# Designing a minibinder for a bacterial DinB-like protein

The target is a DinB-like domain-containing protein from bacteria.

Target sequence: MEAHLPTSFIRHPGLSGPFGALMDEYARAAEELCGVVERFDPARFVAERASSNPSTVSPHAICVHVCGAAHRYAHYICKARGVDFVERYELEPSRLGSPQDVRGLLAEAIMFTEATVEPLVRATEEEVQAISFTVRWGPRYDPEMLLEHAVCHLLRHRRQLERW

Starting binder: MDDWDEDDQEFREELLNLRIQRIARMLANASSEEALEKLMKYFKKREERRQAILDHFLNGDDDDDDDDDFFKF

A model of the two together, with the target as the first chain:
């Protein structure tokens, strides 16, 4: 096994059921985002544009946000499950110096996510919904919805990077 | 300019297509009428909840606020 390169995001066989389907979608979204990111030359990757949001001033800033958020969502699932979590996870920006660093960092977050949802694979729909929570803008989420949110987040930012 | 960004329309279509493909895959694995009915009820129940996710990403959440206060328990 190659130890110095990120593993493929797509896994066979993966987890079963809805969590497995969502993890497959997450992996696919991550692969697509990395493909877009890895085409940036170094100067364009760090070049800033005017923006009111610090997370969107450059492709580098977007990628720091994306990788950090992927870890935060996994920690939120841990919080919902009542297991160890980091309340305010932040990715150290120095860990992401070039477009090629994104793949490994995102792989870490996705592997963590899979480990976090694996215990829920055999849970009933009722058991998963029982650990639901209210998000700050009103709706109730459960861990399945949170994982779907994470997938949508990757898709949104991949499209943002494609338009750069 | 349009009131509405063409990229937002394409994103909505992408999310819908992923949903359809997920449903089709799980339905293709249903082995009986009873399993199919249970699966359809599951999707309907989840779809009512999933609208909240779509609303979050499609209703002008410009700053993508995945910040520290995402969840309160």
């Amino acid at each position: 096994m190659e130890a110095h390169l990120p593993t493929s995001f797509i896994r066979h066989p993966g987890l079963s059921g809805p969590f497995g389907a969502l993890m497959d979608e997450y992996a696919r979204a991550a692969e697509e985002l990395c493909g877009v990111v890895e085409r940036f030359d170094p100067a364009r990757f760090v070049a800033e544009r005017a923006s009111s949001n610090p997370s969107t001033v450059s492709p580098h800033a977007i990628c720091v946000h994306v990788c950090g958020a992927a870890h935060r969502y996994a920690h939120y699932i841990c919080k919902a499950r009542g297991v160890d979590f980091v309340e305010r996870y932040e990715l150290e920006p120095s860990r992401l110096g070039s477009p090629q660093d994104v793949r490994g960092l995102l792989a870490e977050a996705i592997m963590f996510t899979e480990a976090t949802v694996e215990p829920l694979v055999r849970a009933t729909e009722e058991e998963v919904q029982a650990i639901s929570f209210t998000v700050r803008w009103g709706p109730r989420y459960d861990p399945e919805m949170l994982l779907e949110h994470a997938v949508c987040h990757l898709l949104r930012h991949r499209r943002q990077l494609e338009r750069w | 300019m349009d009131d509405w960004d063409e990229d937002d329309q394409e994103f909505r279509e992408e999310l819908l297509n992923l949903r359809i493909q997920r449903i089709a895959r799980m339905l293709a694995n249903a082995s009986s009428e009873e399993a199919l009915e249970k699966l359809m009820k599951y999707f309907k129940k989840r779809e009512e909840r999933r609208q909240a996710i779509l609303d979050h990403f499609l209703n002008g959440d410009d700053d993508d606020d995945d910040d520290d206060d995402f969840f309160k328990f």

The structures and effects described here come from a computational model and are plausible predictions that no measurement has checked.

## The binder's second helix and tail

What do Phe57Trp, Asp63Pro and Phe71Asn do to the starting binder? Phe57 lies against target His149, Cys152, His153 and Arg156. In the tail, Asp63 grazes target Asn53, and Phe71 meets target Tyr76 and Phe133.

Prediction: The variant comes out behind, and the model cannot place it reliably. Tryptophan may crowd its site and asparagine may be too polar for aromatic neighbours, but the effects cannot be separated.

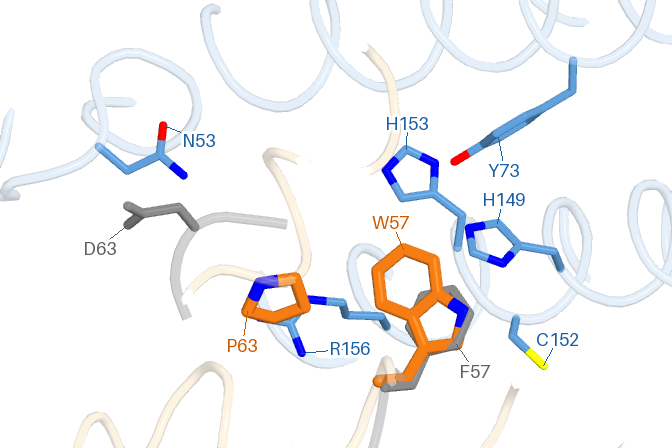
Phe57Trp and Asp63Pro near target Asn53, His149 and Arg156, with old side chains gray, new ones orange and target residues blue. Dashes in these pictures mark polar contacts in a single prediction; the description keeps to bonds found in a majority of the models.

How do Glu10Pro, His56Gly and Phe70Arg fare? Glu10 pairs with target Arg159, His56 touches target Trp137 and His149, and Phe70 nestles among target Tyr73, Tyr76, Val135, Trp137, Tyr141, Leu146 and His149.

Prediction: Binding is expected to be far worse, with no dependable pose. Proline and glycine tend to destabilize helices, and arginine probably suits the largely hydrophobic pocket poorly.

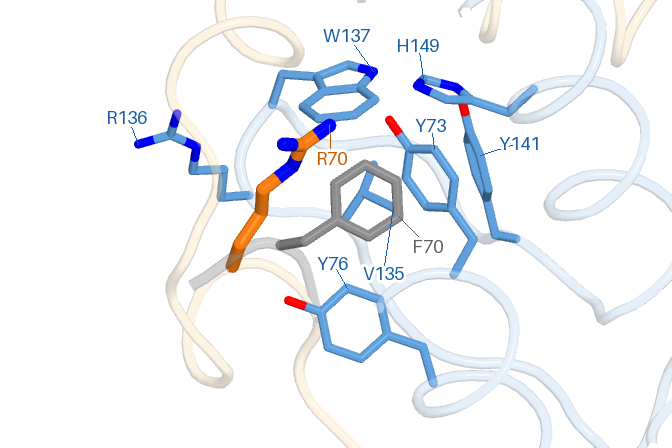
Phe70Arg with target Tyr73, Tyr76 and Trp137.

What follows from Glu14Asp, Asp66Thr and Phe71Pro? Glu14, in the first helix, pairs with target Arg158 and Arg159 but lies near target Glu32. Asp66 brushes target His65, and Phe71 rests on target Tyr76 and Phe133.

Prediction: The modelled interaction gets much stronger, making this the running best. Asp14 keeps both salt bridges, touches target Leu155 and avoids Glu32, probably easing repulsion. Thr66 settles against His65, while Pro71 keeps the aromatic partners and may stiffen the tail. Any of these could contribute.

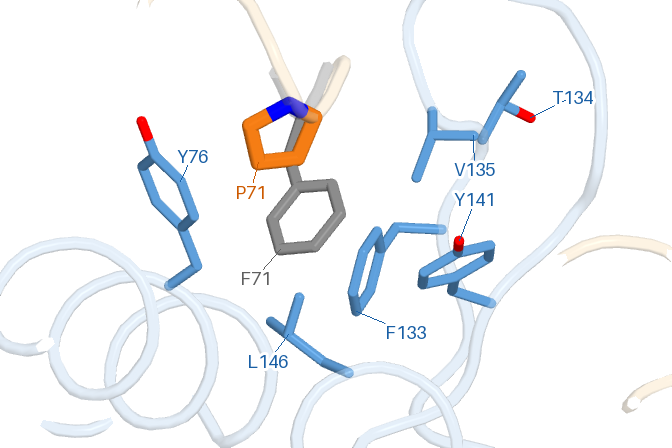
Phe71Pro beside target Tyr76 and Phe133.

What about Arg46Gly, Asp68Glu and Phe73Trp? Arg46 forms salt bridges with target Asp142 and Glu144, Asp68 pairs with target Arg88, and Phe73 touches target Lys79, Ala80 and Phe133.

Prediction: This variant falls far behind the running best. Gly46 and Glu68 make no lasting contact, and Trp73 shifts toward target His75, Tyr76 and Arg88. Losing the arginine's grip on an acidic patch is a likely cost.

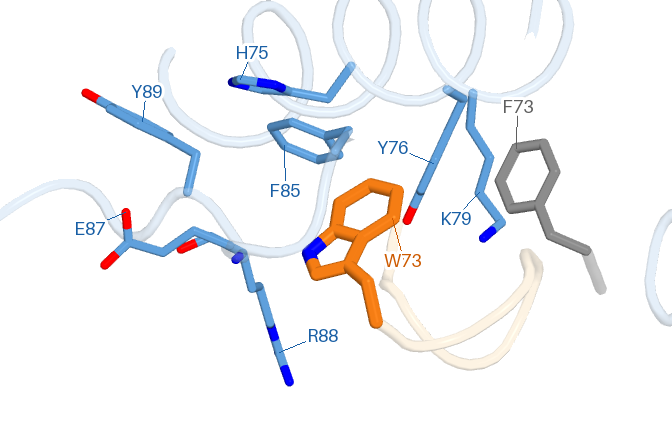
Phe73Trp near target His75, Tyr76 and Arg88, with the old binder overlaid on the new pose.

How does the binder respond to Phe57Met, Phe70Val and Lys72Arg? The phenylalanines flank target His149. Lys72 leans on target Arg136 and makes a backbone hydrogen bond with target Thr134.

Prediction: The set is predicted to be severely damaging, leaving the pose uncertain. Methionine and valine are hydrophobic, but they may not reproduce the fit of flat rings.

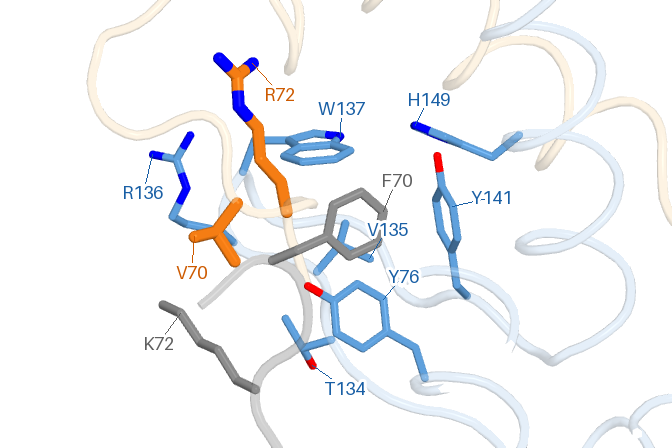
Phe70Val and Lys72Arg overlaid on the earlier pose, near target Tyr76, Thr134 and Arg136.

What happens with Lys45Arg and Lys72Glu? Lys45 only just reaches target Glu125, while Lys72 lies along target Thr134 and Arg136.

Prediction: The modelled interaction gets much weaker. Arg45 pairs with Glu125, but Glu72 leaves the strand for target Lys79, near the like-charged Glu87. Binder Asp67 and Asp68 also lose salt bridges, suggesting that a displaced tail outweighs the new pairs.

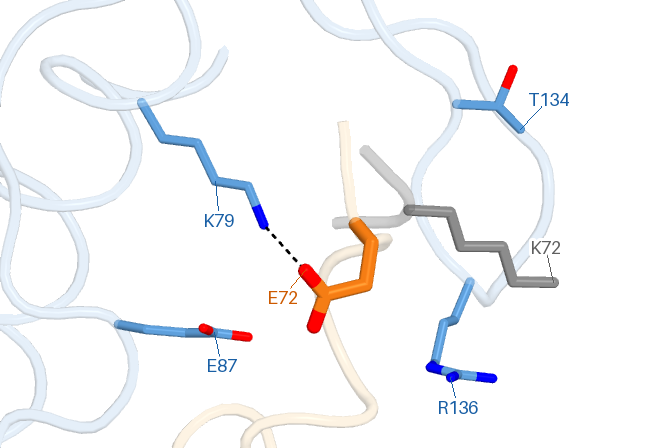
Lys72Glu with target Lys79, Glu87, Thr134 and Arg136.

## Packing and charge across the interface

Where do Phe11Gly, Ile53Met and Phe70Arg lead? Phe11 covers target Leu155 and Arg156, Ile53 meets target Tyr141, Met145 and Glu148, and Phe70 fills the aromatic pocket.

Prediction: The variant is expected to bind far worse and has no trustworthy pose. Stripping away one ring and replacing another with a charge probably removes much hydrophobic packing.

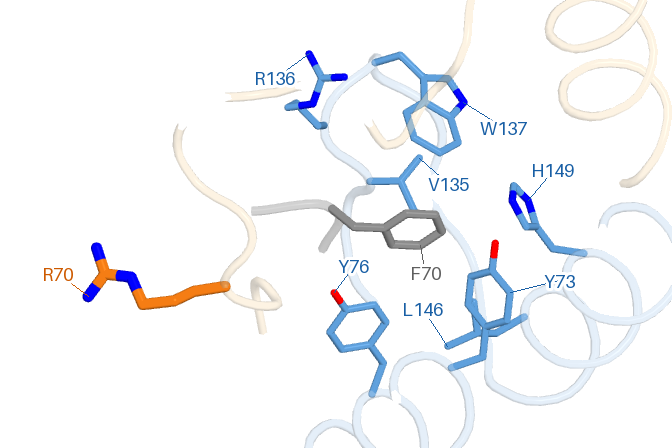
Phe70Arg overlaid on the earlier pose, among target Tyr73, Tyr76 and Trp137.

What is the effect of Arg50Asp and Asp67Glu? Arg50 forms a salt bridge with target Glu148, and Asp67 with target Arg136.

Prediction: The pair is predicted to be damaging. Asp50 faces Glu148 with the same charge, and Glu67 switches to target Arg88, near Glu90. Binder Phe70 and Lys72 lose their backbone hydrogen bonds, so both repulsion and a shifted tail may matter.

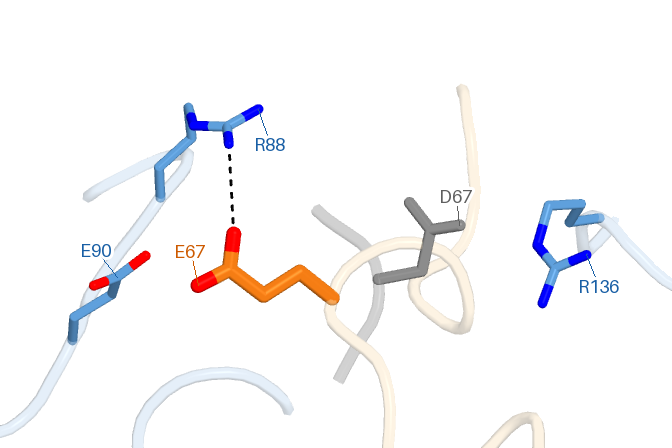
Asp67Glu with target Arg88, Glu90 and Arg136.

How do Arg25Lys, Phe57Ile and Phe73Trp compare with the running best? Arg25 touches target Ala21 and pairs with Asp24 and Glu25, close to Arg28. Phe57 covers target His149 and His153, and Phe73 meets target Lys79 and Phe133.

Prediction: They come out far behind, with no reliable placement. Lysine preserves the charge, so the reshaped aromatic positions seem likelier causes.

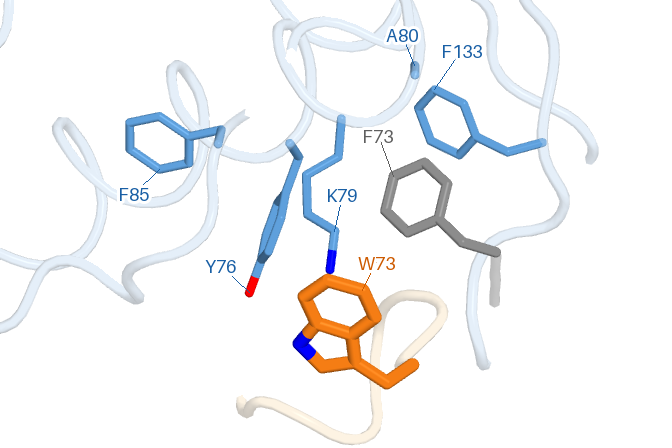
Phe73Trp overlaid on the earlier pose, near target Lys79, Ala80 and Phe133.

What do Tyr42Gln and Asp68Leu bring? Tyr42 rests on target Pro18 and hydrogen-bonds to target Glu144, while Asp68 pairs with target Arg88.

Prediction: Modelled binding weakens sharply. Gln42 merely grazes target Glu125, and Leu68 hardly reaches target Tyr76. Tyrosine offers both a packing surface and a hydroxyl, and their loss may explain much of the decline.

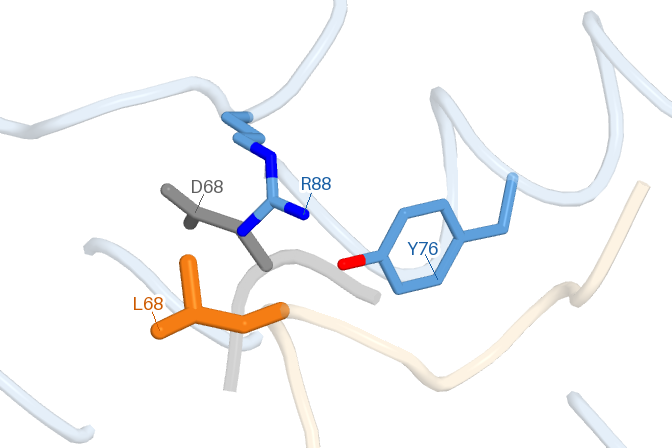
Asp68Leu with target Tyr76 and Arg88.

## The binder's first helix and tail

What changes with Asp7Ile and Gln21Asn? Asp7 forms a salt bridge with target Arg163, and Gln21 lies against target Glu25.

Prediction: This variant comes out ahead and becomes the running best. Ile7 stays against Arg163 while binder Glu6 takes over the salt bridge, and Asn21 adds a hydrogen bond to Glu25. Nonpolar packing along the arginine, the new bond or both may help.

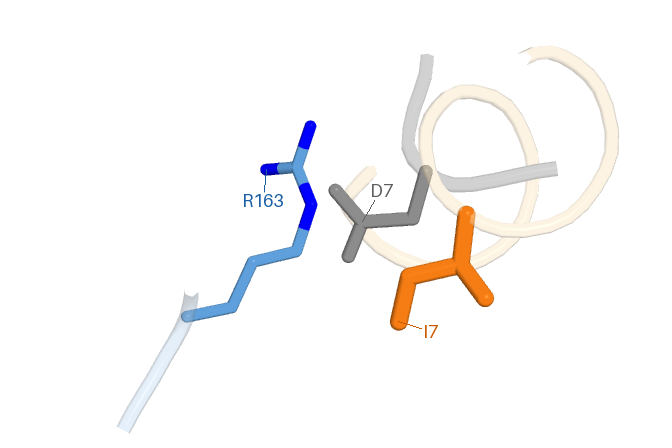
Asp7Ile beside target Arg163.

What comes of Asp63Leu and Asp68Tyr? Asp63 hydrogen-bonds to target Asn53, and Asp68 pairs with target Arg88.

Prediction: Both are predicted to be tolerated, with little net change, and neither is carried forward. Leu63 touches target Arg156 and His157, and backbone-mediated hydrogen bonds form with target His65 and Tyr76. These may offset lost contacts, suggesting that Asp68's salt bridge is replaceable.

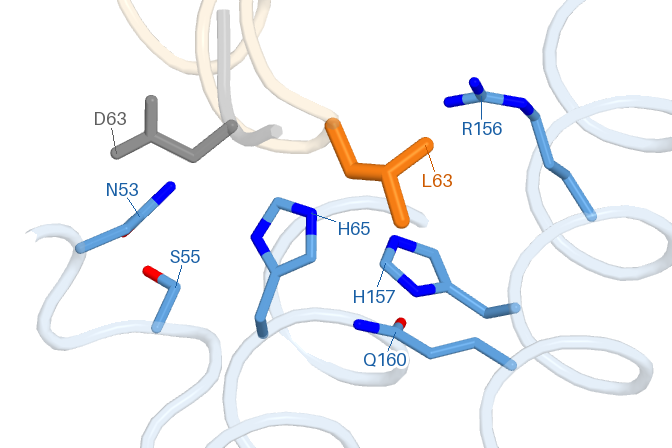
Asp63Leu near target Asn53, His65, Arg156 and His157.

How do Phe11Leu and Phe70Ile perform? Phe11 spans target Cys152, Leu155 and Arg156, and Phe70 occupies the pocket lined by target Tyr73, Tyr76 and Trp137.

Prediction: The variant is predicted to bind worse. Leu11 no longer reaches Cys152. Ile70 makes backbone hydrogen bonds with target Tyr76 and Arg136 but trades the pocket packing for target Arg88. Hydrophobicity alone appears insufficient.

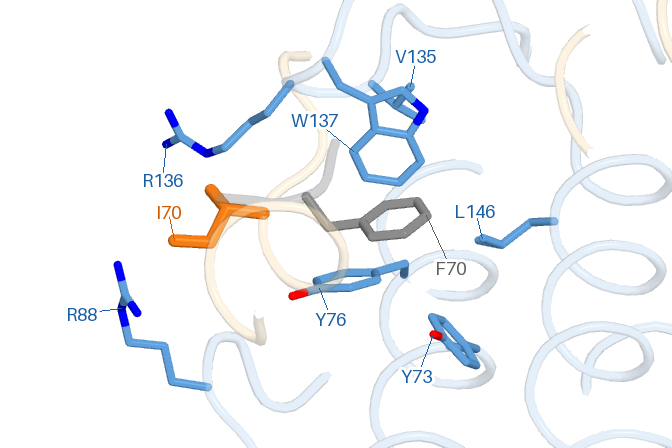
Phe70Ile with target Tyr76, Arg88 and Trp137.

What results from Glu10Lys and Phe73Tyr? Glu10 touches target Arg159 and pairs with Arg163, near Glu162. Phe73 contacts target Lys79, Ala80 and Phe133.

Prediction: The modelled interaction gets weaker. Lys10 puts a positive charge near target Arg158, and Tyr73 keeps only Lys79. Repulsion and reduced packing are both plausible causes.

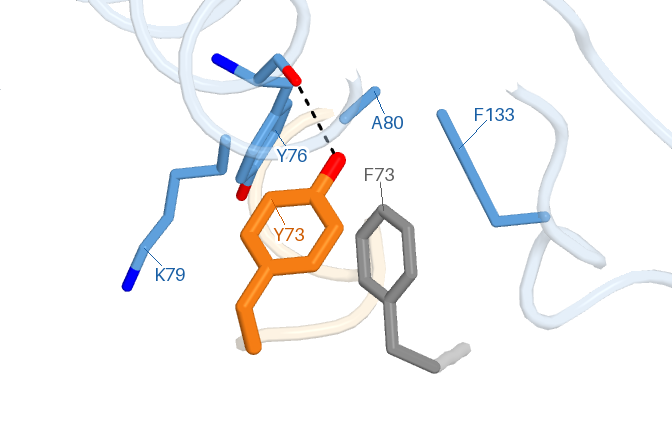
Phe73Tyr near target Lys79, Ala80 and Phe133, with the old binder overlaid on the new pose.

What about Asp3Ser, Glu10Asn and Leu18Val? Asp3 skims target Arg163, Glu10 pairs with it, and Leu18 touches target Glu25, Val151 and Leu155.

Prediction: The variant comes out about level, so the running best stands. Ser3 has no persistent partner, Asn10 rests on target Arg159, and Val18 retains only Glu25. Position 10 apparently does not require an acid.

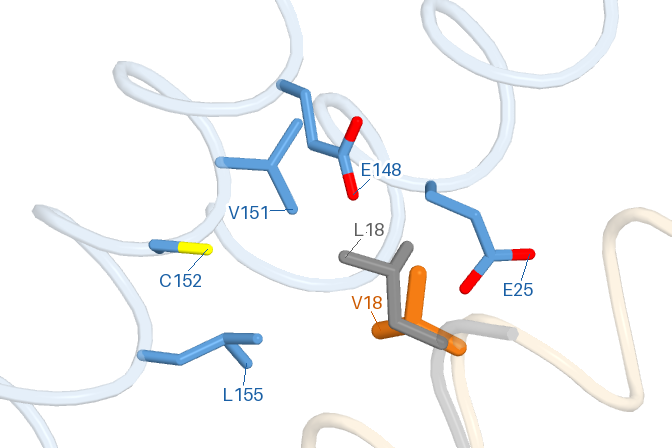
Leu18Val with target Glu25, Val151 and Leu155.

How does the binder take Asp14Asn, Phe70Tyr and Lys72Arg? Asp14 pairs with target Arg158 and Arg159, Phe70 sits in the aromatic pocket, and Lys72 follows target Thr134 and Arg136.

Prediction: Binding is expected to be much worse. Asn14 replaces salt bridges with hydrogen bonds, Tyr70 moves out to target Glu87 and Arg88, and Arg72 loses its hold. The pocket may have no room for a hydroxyl, although the lost charge could also matter.

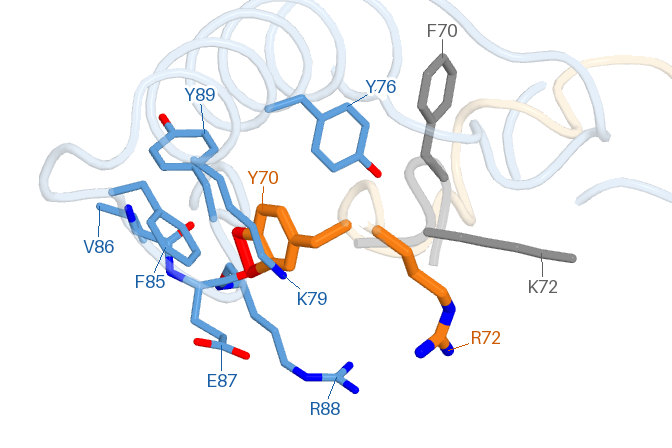
Phe70Tyr and Lys72Arg near target Tyr76, Glu87 and Arg88, with the old binder overlaid on the new pose.

What do Asp3Glu, Glu10Tyr and Arg25Lys do? Asp3 skims target Arg163, Glu10 pairs with it near target Glu162, and Arg25 pairs with target Asp24 and Glu25 near Arg28.

Prediction: The set is predicted to be advantageous and becomes the running best. Glu3 reaches target Arg49 for a salt bridge, Tyr10 lies on target Arg159, and Lys25 keeps the Asp24 pairing. The like-charge encounters with Glu162 and Arg28 disappear, which may contribute alongside the new bridge.

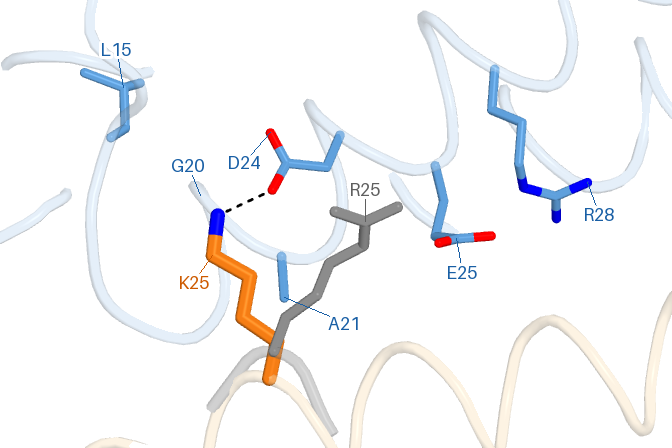
Arg25Lys with target Ala21, Asp24, Glu25 and Arg28.

What happens with Asn29Gln, Glu34Ala and Phe57Ile? Asn29 and Glu34 have no regular partners, while Phe57 covers target His149, Cys152, His153 and Arg156.

Prediction: This variant comes out behind. Gln29 hydrogen-bonds to the backbone of target Gly17, and Ala34 stays out of contact. Ile57 loses the packing against His153 and Arg156, which is the likeliest cost.

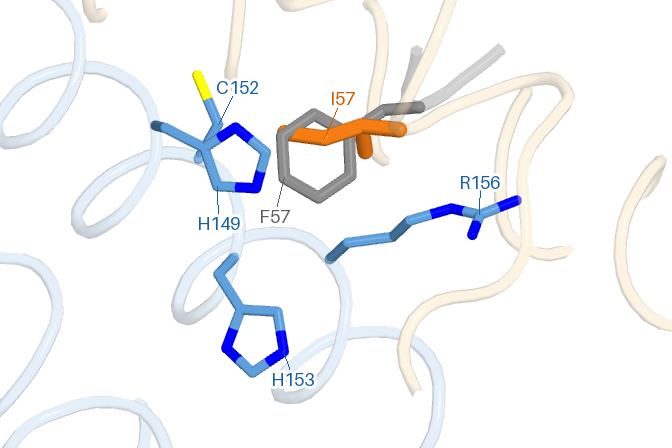
Phe57Ile with target His149, Cys152, His153 and Arg156.

## What the target wants from a binder

The best design overall carries Asp3Glu, Asp7Ile, Glu10Tyr, Glu14Asp, Gln21Asn, Arg25Lys, Asp66Thr and Phe71Pro. It is predicted to bind far better than the starting binder, with a confidently modelled interface.

Final binder: MDEWDEIDQYFREDLLNLRINRIAKMLANASSEEALEKLMKYFKKREERRQAILDHFLNGDDDDDTDDDFPKF

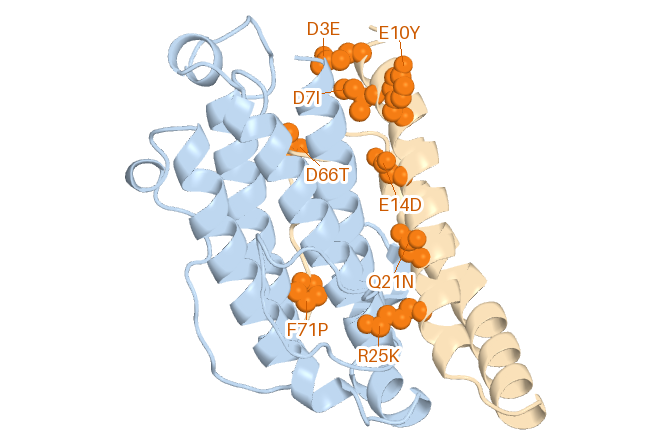
The final complex, with the target pale blue, the binder pale orange and the side chains that differ from the start as orange spheres.

Every variant combines substitutions, so preferences at single positions are inferences. The predictions favor phenylalanine at binder positions 11, 57, 70 and 73, since every variant replacing one of them falls behind. Phe11 and Phe57 cover the target helix around Cys152 and Arg156, while Phe70 fills the pocket by target Tyr76 and Trp137. Binder Pro71 and Lys72 suit the neighbouring target strand, and Tyr42 suits target Pro18 and Glu144.

The predictions also favor matched charges. Binder Arg46 and Arg50 suit the acidic patch of target Asp142, Glu144 and Glu148. The target's arginine-rich stretch from 156 to 163 suits acids at binder positions 3 and 14, with uncharged packing at 7 and 10. Target Asp24 and Glu25 are well served by binder Lys25 and Asn21.

The changes to avoid are like charges facing each other, glycine or proline at helical contact positions, and substitutions that pull the tail out of its pocket or off the target strand.